# Side-chain chemistry of a minibinder against a PTS subunit IIA

A surface that mixes charged, polar and nonpolar groups poses a problem of compensation: a binder must cover the greasy parts while replacing the water it strips from the rest. The site considered here was such a surface, on the PTS sugar transporter subunit IIA from *Arcanobacterium*, and the binder was a 71-residue helical protein.

Target sequence, possibly a single domain: MFNIFKRHSGDSPLSHQVDVFSPVPGKLSPLERVPDPTFAGGHMGKGFAVLPESNEFCAPISGEITMIAGTHHAFTVRSEGGAEVLVHIGVNTVGLGGVGFSAVAELGQKVEAGDPVLRIDDTVAQRAVSMLTPVVVTSLVSYAASEPNLEAGAGEPVMVLMPSA

Starting binder: SSDDDDDDEAAFRRAMARYDEAADIIRRRKGLGPDDPVEPSEPFLYLIKNPPEENAYEDAHMYIILYVLLQ

Predicted complex (target, then binder):
Amino acid sequence: MFNIFKRHSGDSPLSHQVDVFSPVPGKLSPLERVPDPTFAGGHMGKGFAVLPESNEFCAPISGEITMIAGTHHAFTVRSEGGAEVLVHIGVNTVGLGGVGFSAVAELGQKVEAGDPVLRIDDTVAQRAVSMLTPVVVTSLVSYAASEPNLEAGAGEPVMVLMPSA
Amino acid sequence: SSDDDDDDEAAFRRAMARYDEAADIIRRRKGLGPDDPVEPSEPFLYLIKNPPEENAYEDAHMYIILYVLLQ
Repeated sequence: MFNIFKRHSGDSPLSHQVDVFSPVPGKLSPLERVPDPTFAGGHMGKGFAVLPESNEFCAPISGEITMIAGTHHAFTVRSEGGAEVLVHIGVNTVGLGGVGFSAVAELGQKVEAGDPVLRIDDTVAQRAVSMLTPVVVTSLVSYAASEPNLEAGAGEPVMVLMPSA
Repeated sequence: SSDDDDDDEAAFRRAMARYDEAADIIRRRKGLGPDDPVEPSEPFLYLIKNPPEENAYEDAHMYIILYVLLQ
């Protein structure tokens, strides 16, 4: 399913487009709606938010998992070309102490977009200040990011990253 | 998995130290005492706007990890 974003391989010298998918089914919103001024102000990077309708959070890009928070509320994936995307489940959710969160992937694991990484149980949404989940491009150099397509459906990229230059 | 992640531990400790220094700068600018709390975003934004001269890419990654650990 998520392999549909790979179109050609092999001979492109530099310009690998990176498609960014929502990590979870749900309603897409502008990043500015996230009730955290660092995310909403774009200081972590450009991105979007999703209000999750599932308990399984998947890799938003293909690559390698470069961080999983010890409380399992956030992770990053870095593509082969160096694009890096952060998924942060909810807002201020480090304060939940990892209760109800679990990792189903490991630091350093190679993943395809759509592969599961983190799961939550049903209690997390009841305890979180907000479940609105920022998805942000944290690679501050080397990539230009498209405006998010907030009407993207399943299997469609929300954002496209192009190498800068 | 890689077990030679001692360099990552050193990079993380360096990022923590720089975060603490940025917090102290913020406190002085606001007339706060050395133990007064600051909003976690303020030292983070300081570091983003004032990147260190060496290993800036790897240090930026560690600043993101630090912010995630506060939020």

All structures and outcomes were computed, and none came from an assay. Each round made one mutation in the current lead, the best design up to that point, and was compared with it.

## Binder loops and helical positions 45 and 70

In round 1, p.Glu39Pro was predicted to leave binding about the same. The mutation removed a charge from a binder loop and restricted its backbone. Neither the starting design nor the variant could be placed reliably on the target, and the starting design remained the current lead.

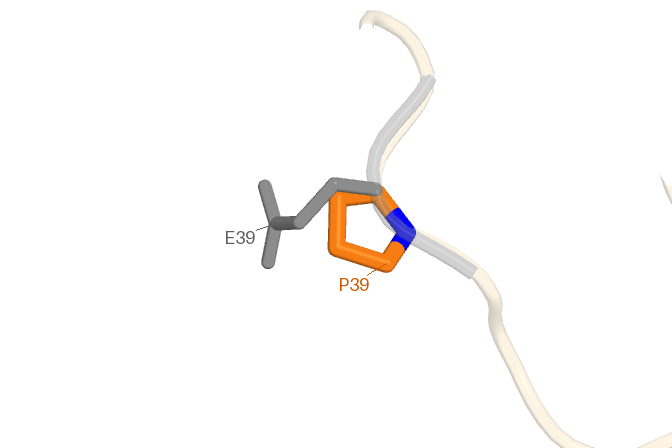
The binder mutation p.Glu39Pro, with the old side chain gray and the new one orange; target residues, blue in these close-ups, are too distant to be drawn here. Each close-up shows one of several predicted models, with close polar atoms joined by dashes; the text counts only contacts that most of the models share.

Round 2 introduced p.Leu45Gln, which was expected to reduce affinity. An amide replaced a hydrocarbon side chain in the binder's second helix, perhaps sacrificing useful nonpolar surface, but the docking was too uncertain to show this.

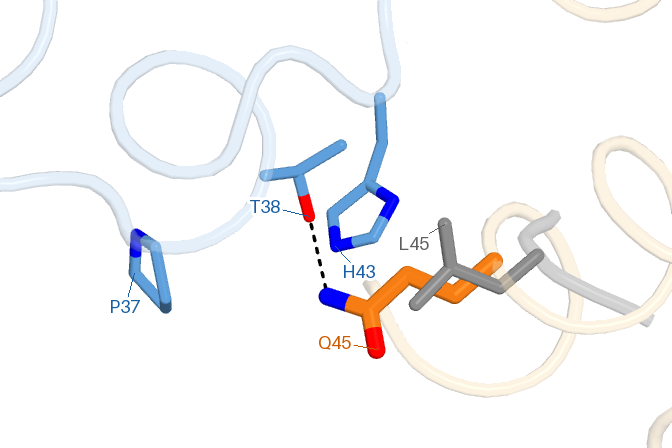
The mutation p.Leu45Gln beside target Pro37, Thr38 and His43.

At the same position, p.Leu45Arg was predicted to weaken binding in round 3. Again there was no dependable binding mode, although a preference for a nonpolar residue would account for both results.

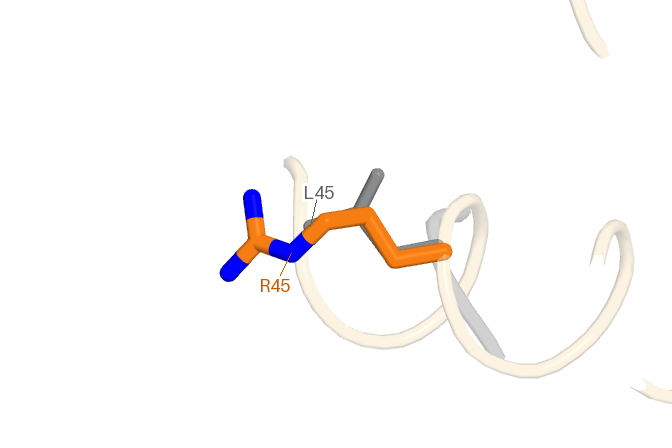
The mutation p.Leu45Arg, with the old binder overlaid on the new pose and no target residue near enough to draw.

Round 4 tested p.Gln71Met, with little change in expected affinity. Making the binder's C-terminal residue nonpolar left its placement on the target unresolved.

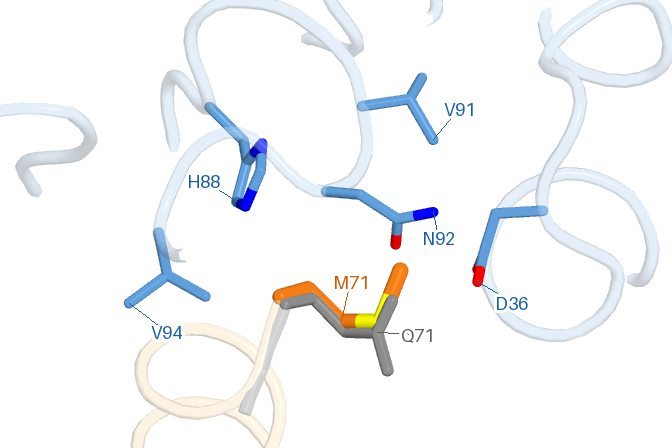
The mutation p.Gln71Met with target Asp36, His88, Val91, Asn92 and Val94.

Its neighbor was changed in round 5, where p.Leu70Lys was predicted to have no appreciable effect on binding. A positive charge at the end of the third helix did not settle the binder into a defined orientation.

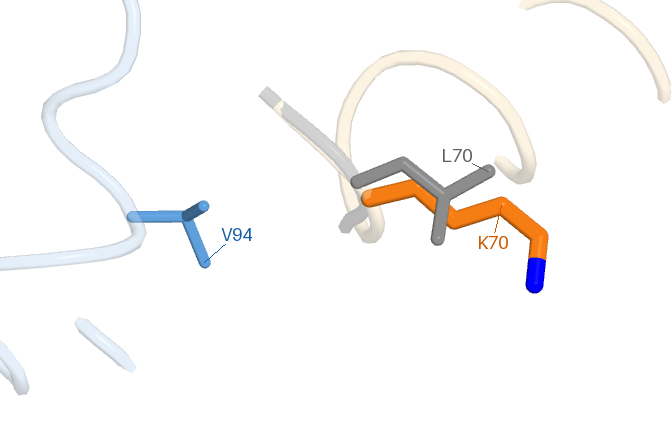
The mutation p.Leu70Lys near target Val94.

In round 6, p.Leu45His was predicted to diminish binding. No contacts could be trusted, but histidine, like glutamine and arginine, is more polar than leucine, which suggested that polarity was the shared liability. None of these mutations was carried forward.

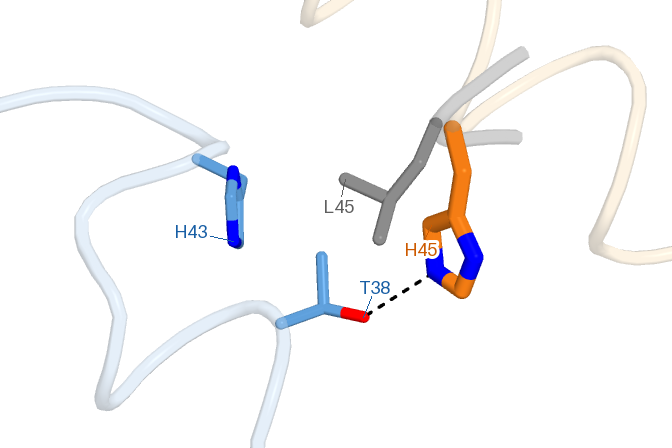
The mutation p.Leu45His beside target Thr38 and His43.

## Across the helical face and the C-terminus

Round 7 brought p.Ile64Lys, which was predicted to strengthen binding greatly. The binder now adopted a well-defined position, with Lys64 of its third helix lying against target Met44 and Thr138 and donating a hydrogen bond to the Thr138 backbone. Lysine plausibly suited this spot because its long, flexible hydrocarbon stem can cover a methionine while its amino group reaches a polar partner, a combination that branched isoleucine cannot offer. This variant became the current lead.

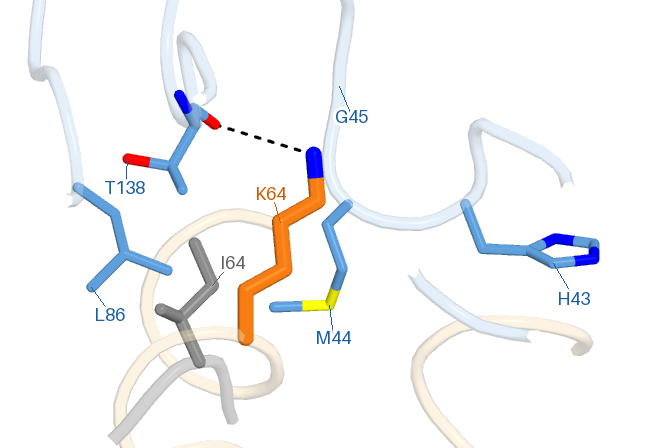
The mutation p.Ile64Lys among target His43, Met44, Gly45, Leu86 and Thr138.

In round 8, p.Lys49His was expected to reduce affinity sharply. Lys49, in the second helix, had rested on target His43, whereas the shorter histidine made no persistent contact. The neighboring residues also changed partners: binder Ile48 left His43, Leu45 moved from target Thr38 to His43, and Phe44 met target Thr38 and Met44. Further away, binder Asp8 lost its salt bridge to target Arg78. The reach of lysine thus appeared to help hold the second helix in place, and it was retained.

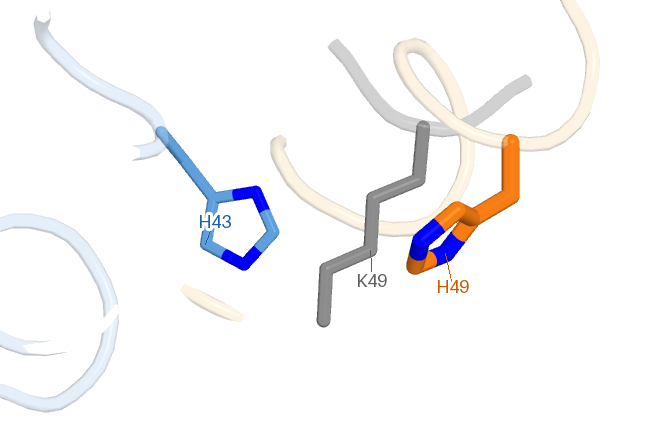
The mutation p.Lys49His near target His43, with the old binder overlaid on the new pose.

Predicted binding was essentially unchanged by p.Gln71Asn in round 9. The backbone of binder Gln71 had hydrogen-bonded to target His88 and to the main chain of Asn92, Thr93 and Val94. Asparagine preserved only the His88 bond, so the others may have contributed little net stability. The current lead kept glutamine.

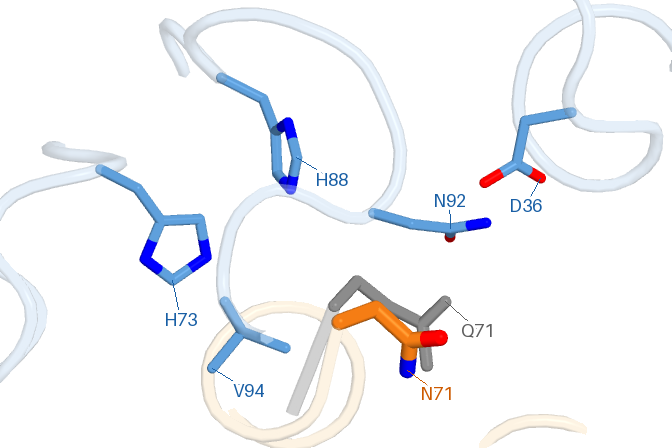
The mutation p.Gln71Asn with target Asp36, His73, His88, Asn92 and Val94.

Round 10 examined p.Asp8Gln, which was predicted to weaken binding considerably. Asp8, in the binder's first helix, had formed a salt bridge with Arg78 on a target strand, and neutral glutamine found no lasting partner. Binder Val68 also lost its packing against target His88, while His61 came to rest on target Glu84. Loss of the ion pair was the simplest explanation, and the aspartate stayed.

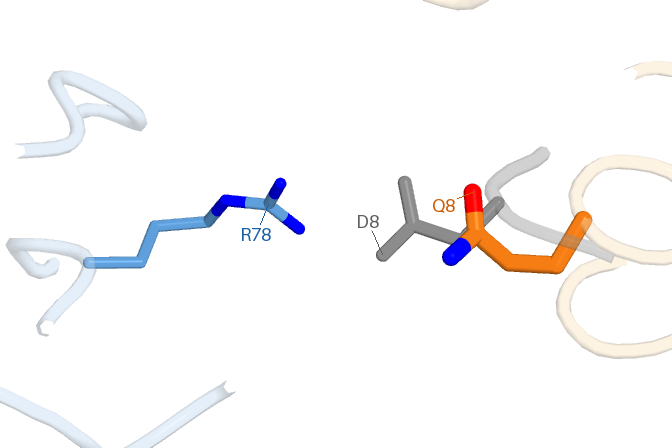
The mutation p.Asp8Gln opposite target Arg78.

## The third helix and tail against the target's strands and loops

In round 11, p.Val68Ala was expected to enhance affinity. Binder Val68 had pressed against target Leu86 and His88, with its backbone hydrogen-bonded to His73. Alanine still touched Leu86, but its backbone bonded to His88 instead. Binder Ile65 gained contact with target Thr76, and Gln71 packed against His88. The smaller side chain, which also favors a helix more than valine does, probably let the third helix sit more snugly on the strands. The current lead now carried p.Ile64Lys/p.Val68Ala.

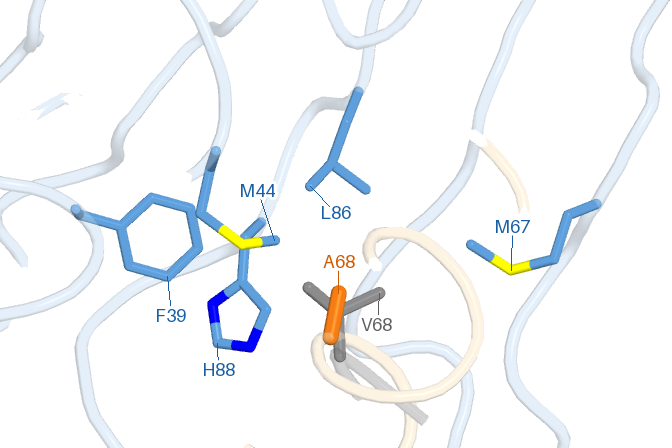
The mutation p.Val68Ala among target Phe39, Met44, Met67, Leu86 and His88.

Round 12 tested p.His61Arg, and it was predicted to diminish binding. Binder His61 had hydrogen-bonded to target Glu84. Arginine turned this into a salt bridge and added contact with Ser139, but it also brought a positive charge close to target Arg78. Repulsion may have outweighed the new ion pair, whereas a largely neutral histidine could engage Glu84 without that cost. Histidine was kept.

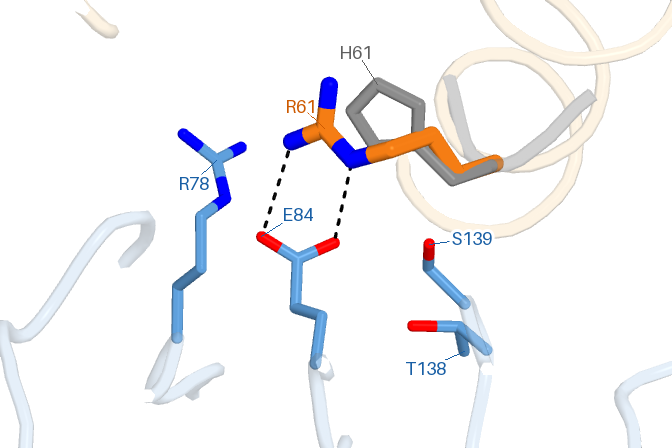
The mutation p.His61Arg with target Arg78, Glu84, Thr138 and Ser139.

With p.Gln71Leu in round 13, expected affinity hardly moved. Leucine maintained glutamine's packing on target His88 and its main-chain bonds to Asn92, Thr93 and Val94, and it also touched Asp36, Phe39 and Asn92. Binder Tyr67 gained a hydrogen bond to target Asp36, and the Ala68 backbone gained one to His73. These additions brought no evident benefit, so the mutation was not adopted.

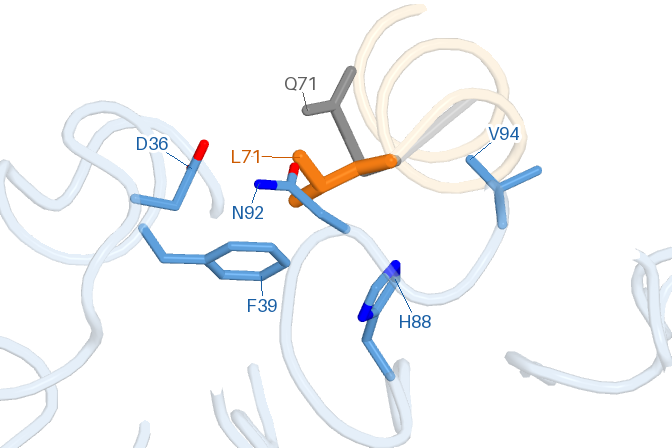
The mutation p.Gln71Leu with target Asp36, Phe39, His88, Asn92 and Val94.

In round 14, p.Tyr67His was predicted to weaken binding markedly. Both residues hydrogen-bonded to target Thr38 and lay against Thr38 and Met44, so the direct contacts did not explain the result. Elsewhere, binder Ile48 and Lys49 lost target His43, Ile65 lost Thr76, and Phe44 moved onto target Thr38, His43 and Met44. The larger tyrosine ring may have supported the arrangement of the second and third helices, and it remained in the current lead.

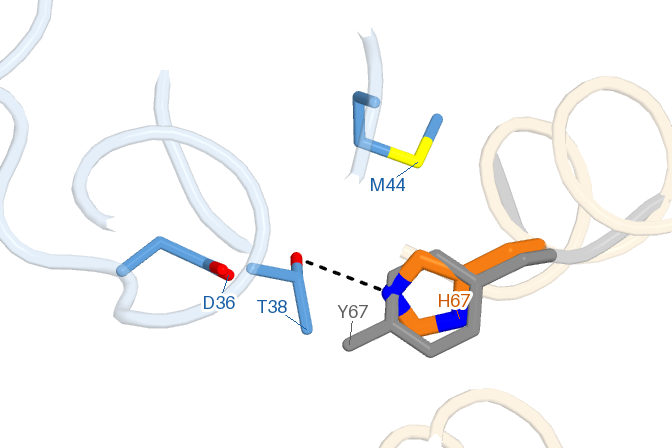
The mutation p.Tyr67His beside target Asp36, Thr38 and Met44.

A large loss of affinity was expected from p.Gln71Arg in round 15. Arginine formed a salt bridge with target Asp36 and packed against His88 and Asn92, but the main-chain bond to Val94 disappeared and the binder shifted. Binder Asp8 gave up its salt bridge with target Arg78 and touched Arg7 instead, while Leu45 left target Thr38 as Phe44 moved onto Thr38 and Met44. Because other replacements at position 71 had been tolerated, the likely cost was this displacement of the wider interface. The mutation was discarded.

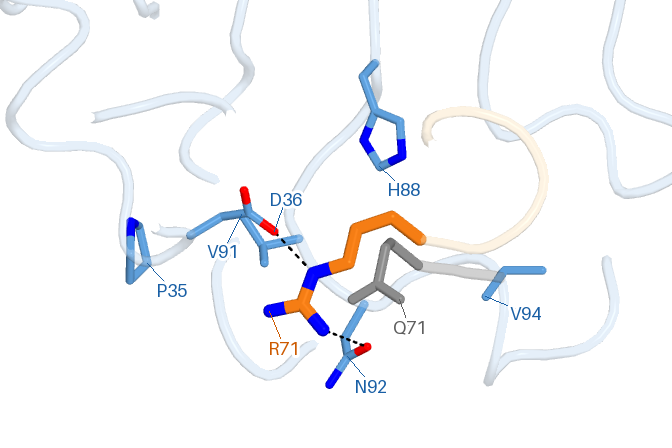
The mutation p.Gln71Arg with target Pro35, Asp36, His88, Val91, Asn92 and Val94.

Round 16 restored the original residue with p.Lys64Ile, which was predicted to diminish binding substantially. Isoleucine still touched target Met44 but no longer reached Thr138, which binder His61 contacted instead. Lys64 had shown no steady hydrogen bond to Thr138 in the current lead, so its advantage may have lain in spanning both target residues more than in that bond. Lysine was retained.

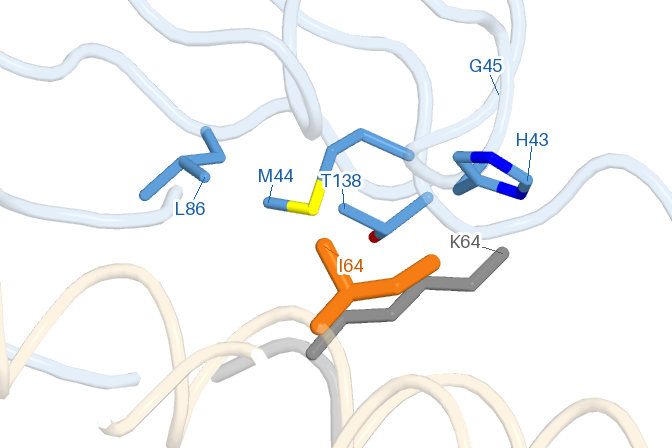
The mutation p.Lys64Ile among target His43, Met44, Gly45, Leu86 and Thr138.

## The assembled interface

The best design overall was p.Ile64Lys/p.Val68Ala. It had a confidently modelled interface and was predicted to bind far more strongly than the starting design.

Final binder: SSDDDDDDEAAFRRAMARYDEAADIIRRRKGLGPDDPVEPSEPFLYLIKNPPEENAYEDAHMYKILYALLQ

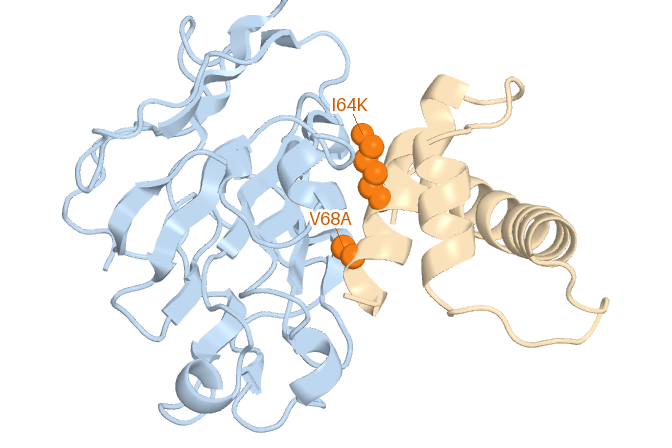
The whole final complex, with the target pale blue, the binder pale orange and the side chains that differ from the start shown as orange spheres.

The predictions favored an interface carried by the binder's third helix: a long, flexible lysine at position 64 across target Met44 and Thr138, a small residue at 68 over Leu86, tyrosine at 67 against Thr38 and Met44, and histidine at 61 beside Glu84. Binder Ile65 and Leu69 covered target Met67, although neither was varied. On the flanks, the models favored an acidic residue at 8 facing target Arg78, nonpolar leucine at 45 on Thr38, and a long side chain at 49 reaching His43. Position 71 hydrogen-bonded through its backbone and accepted several uncharged side chains.

The predictions argued against more polar residues at 45, histidine at 49 or 67, β-branched residues at 64 or 68, and removal of the charge at 8. They also disfavored arginine at 61 or 71, where a new salt bridge came with nearby repulsion or a displaced binder.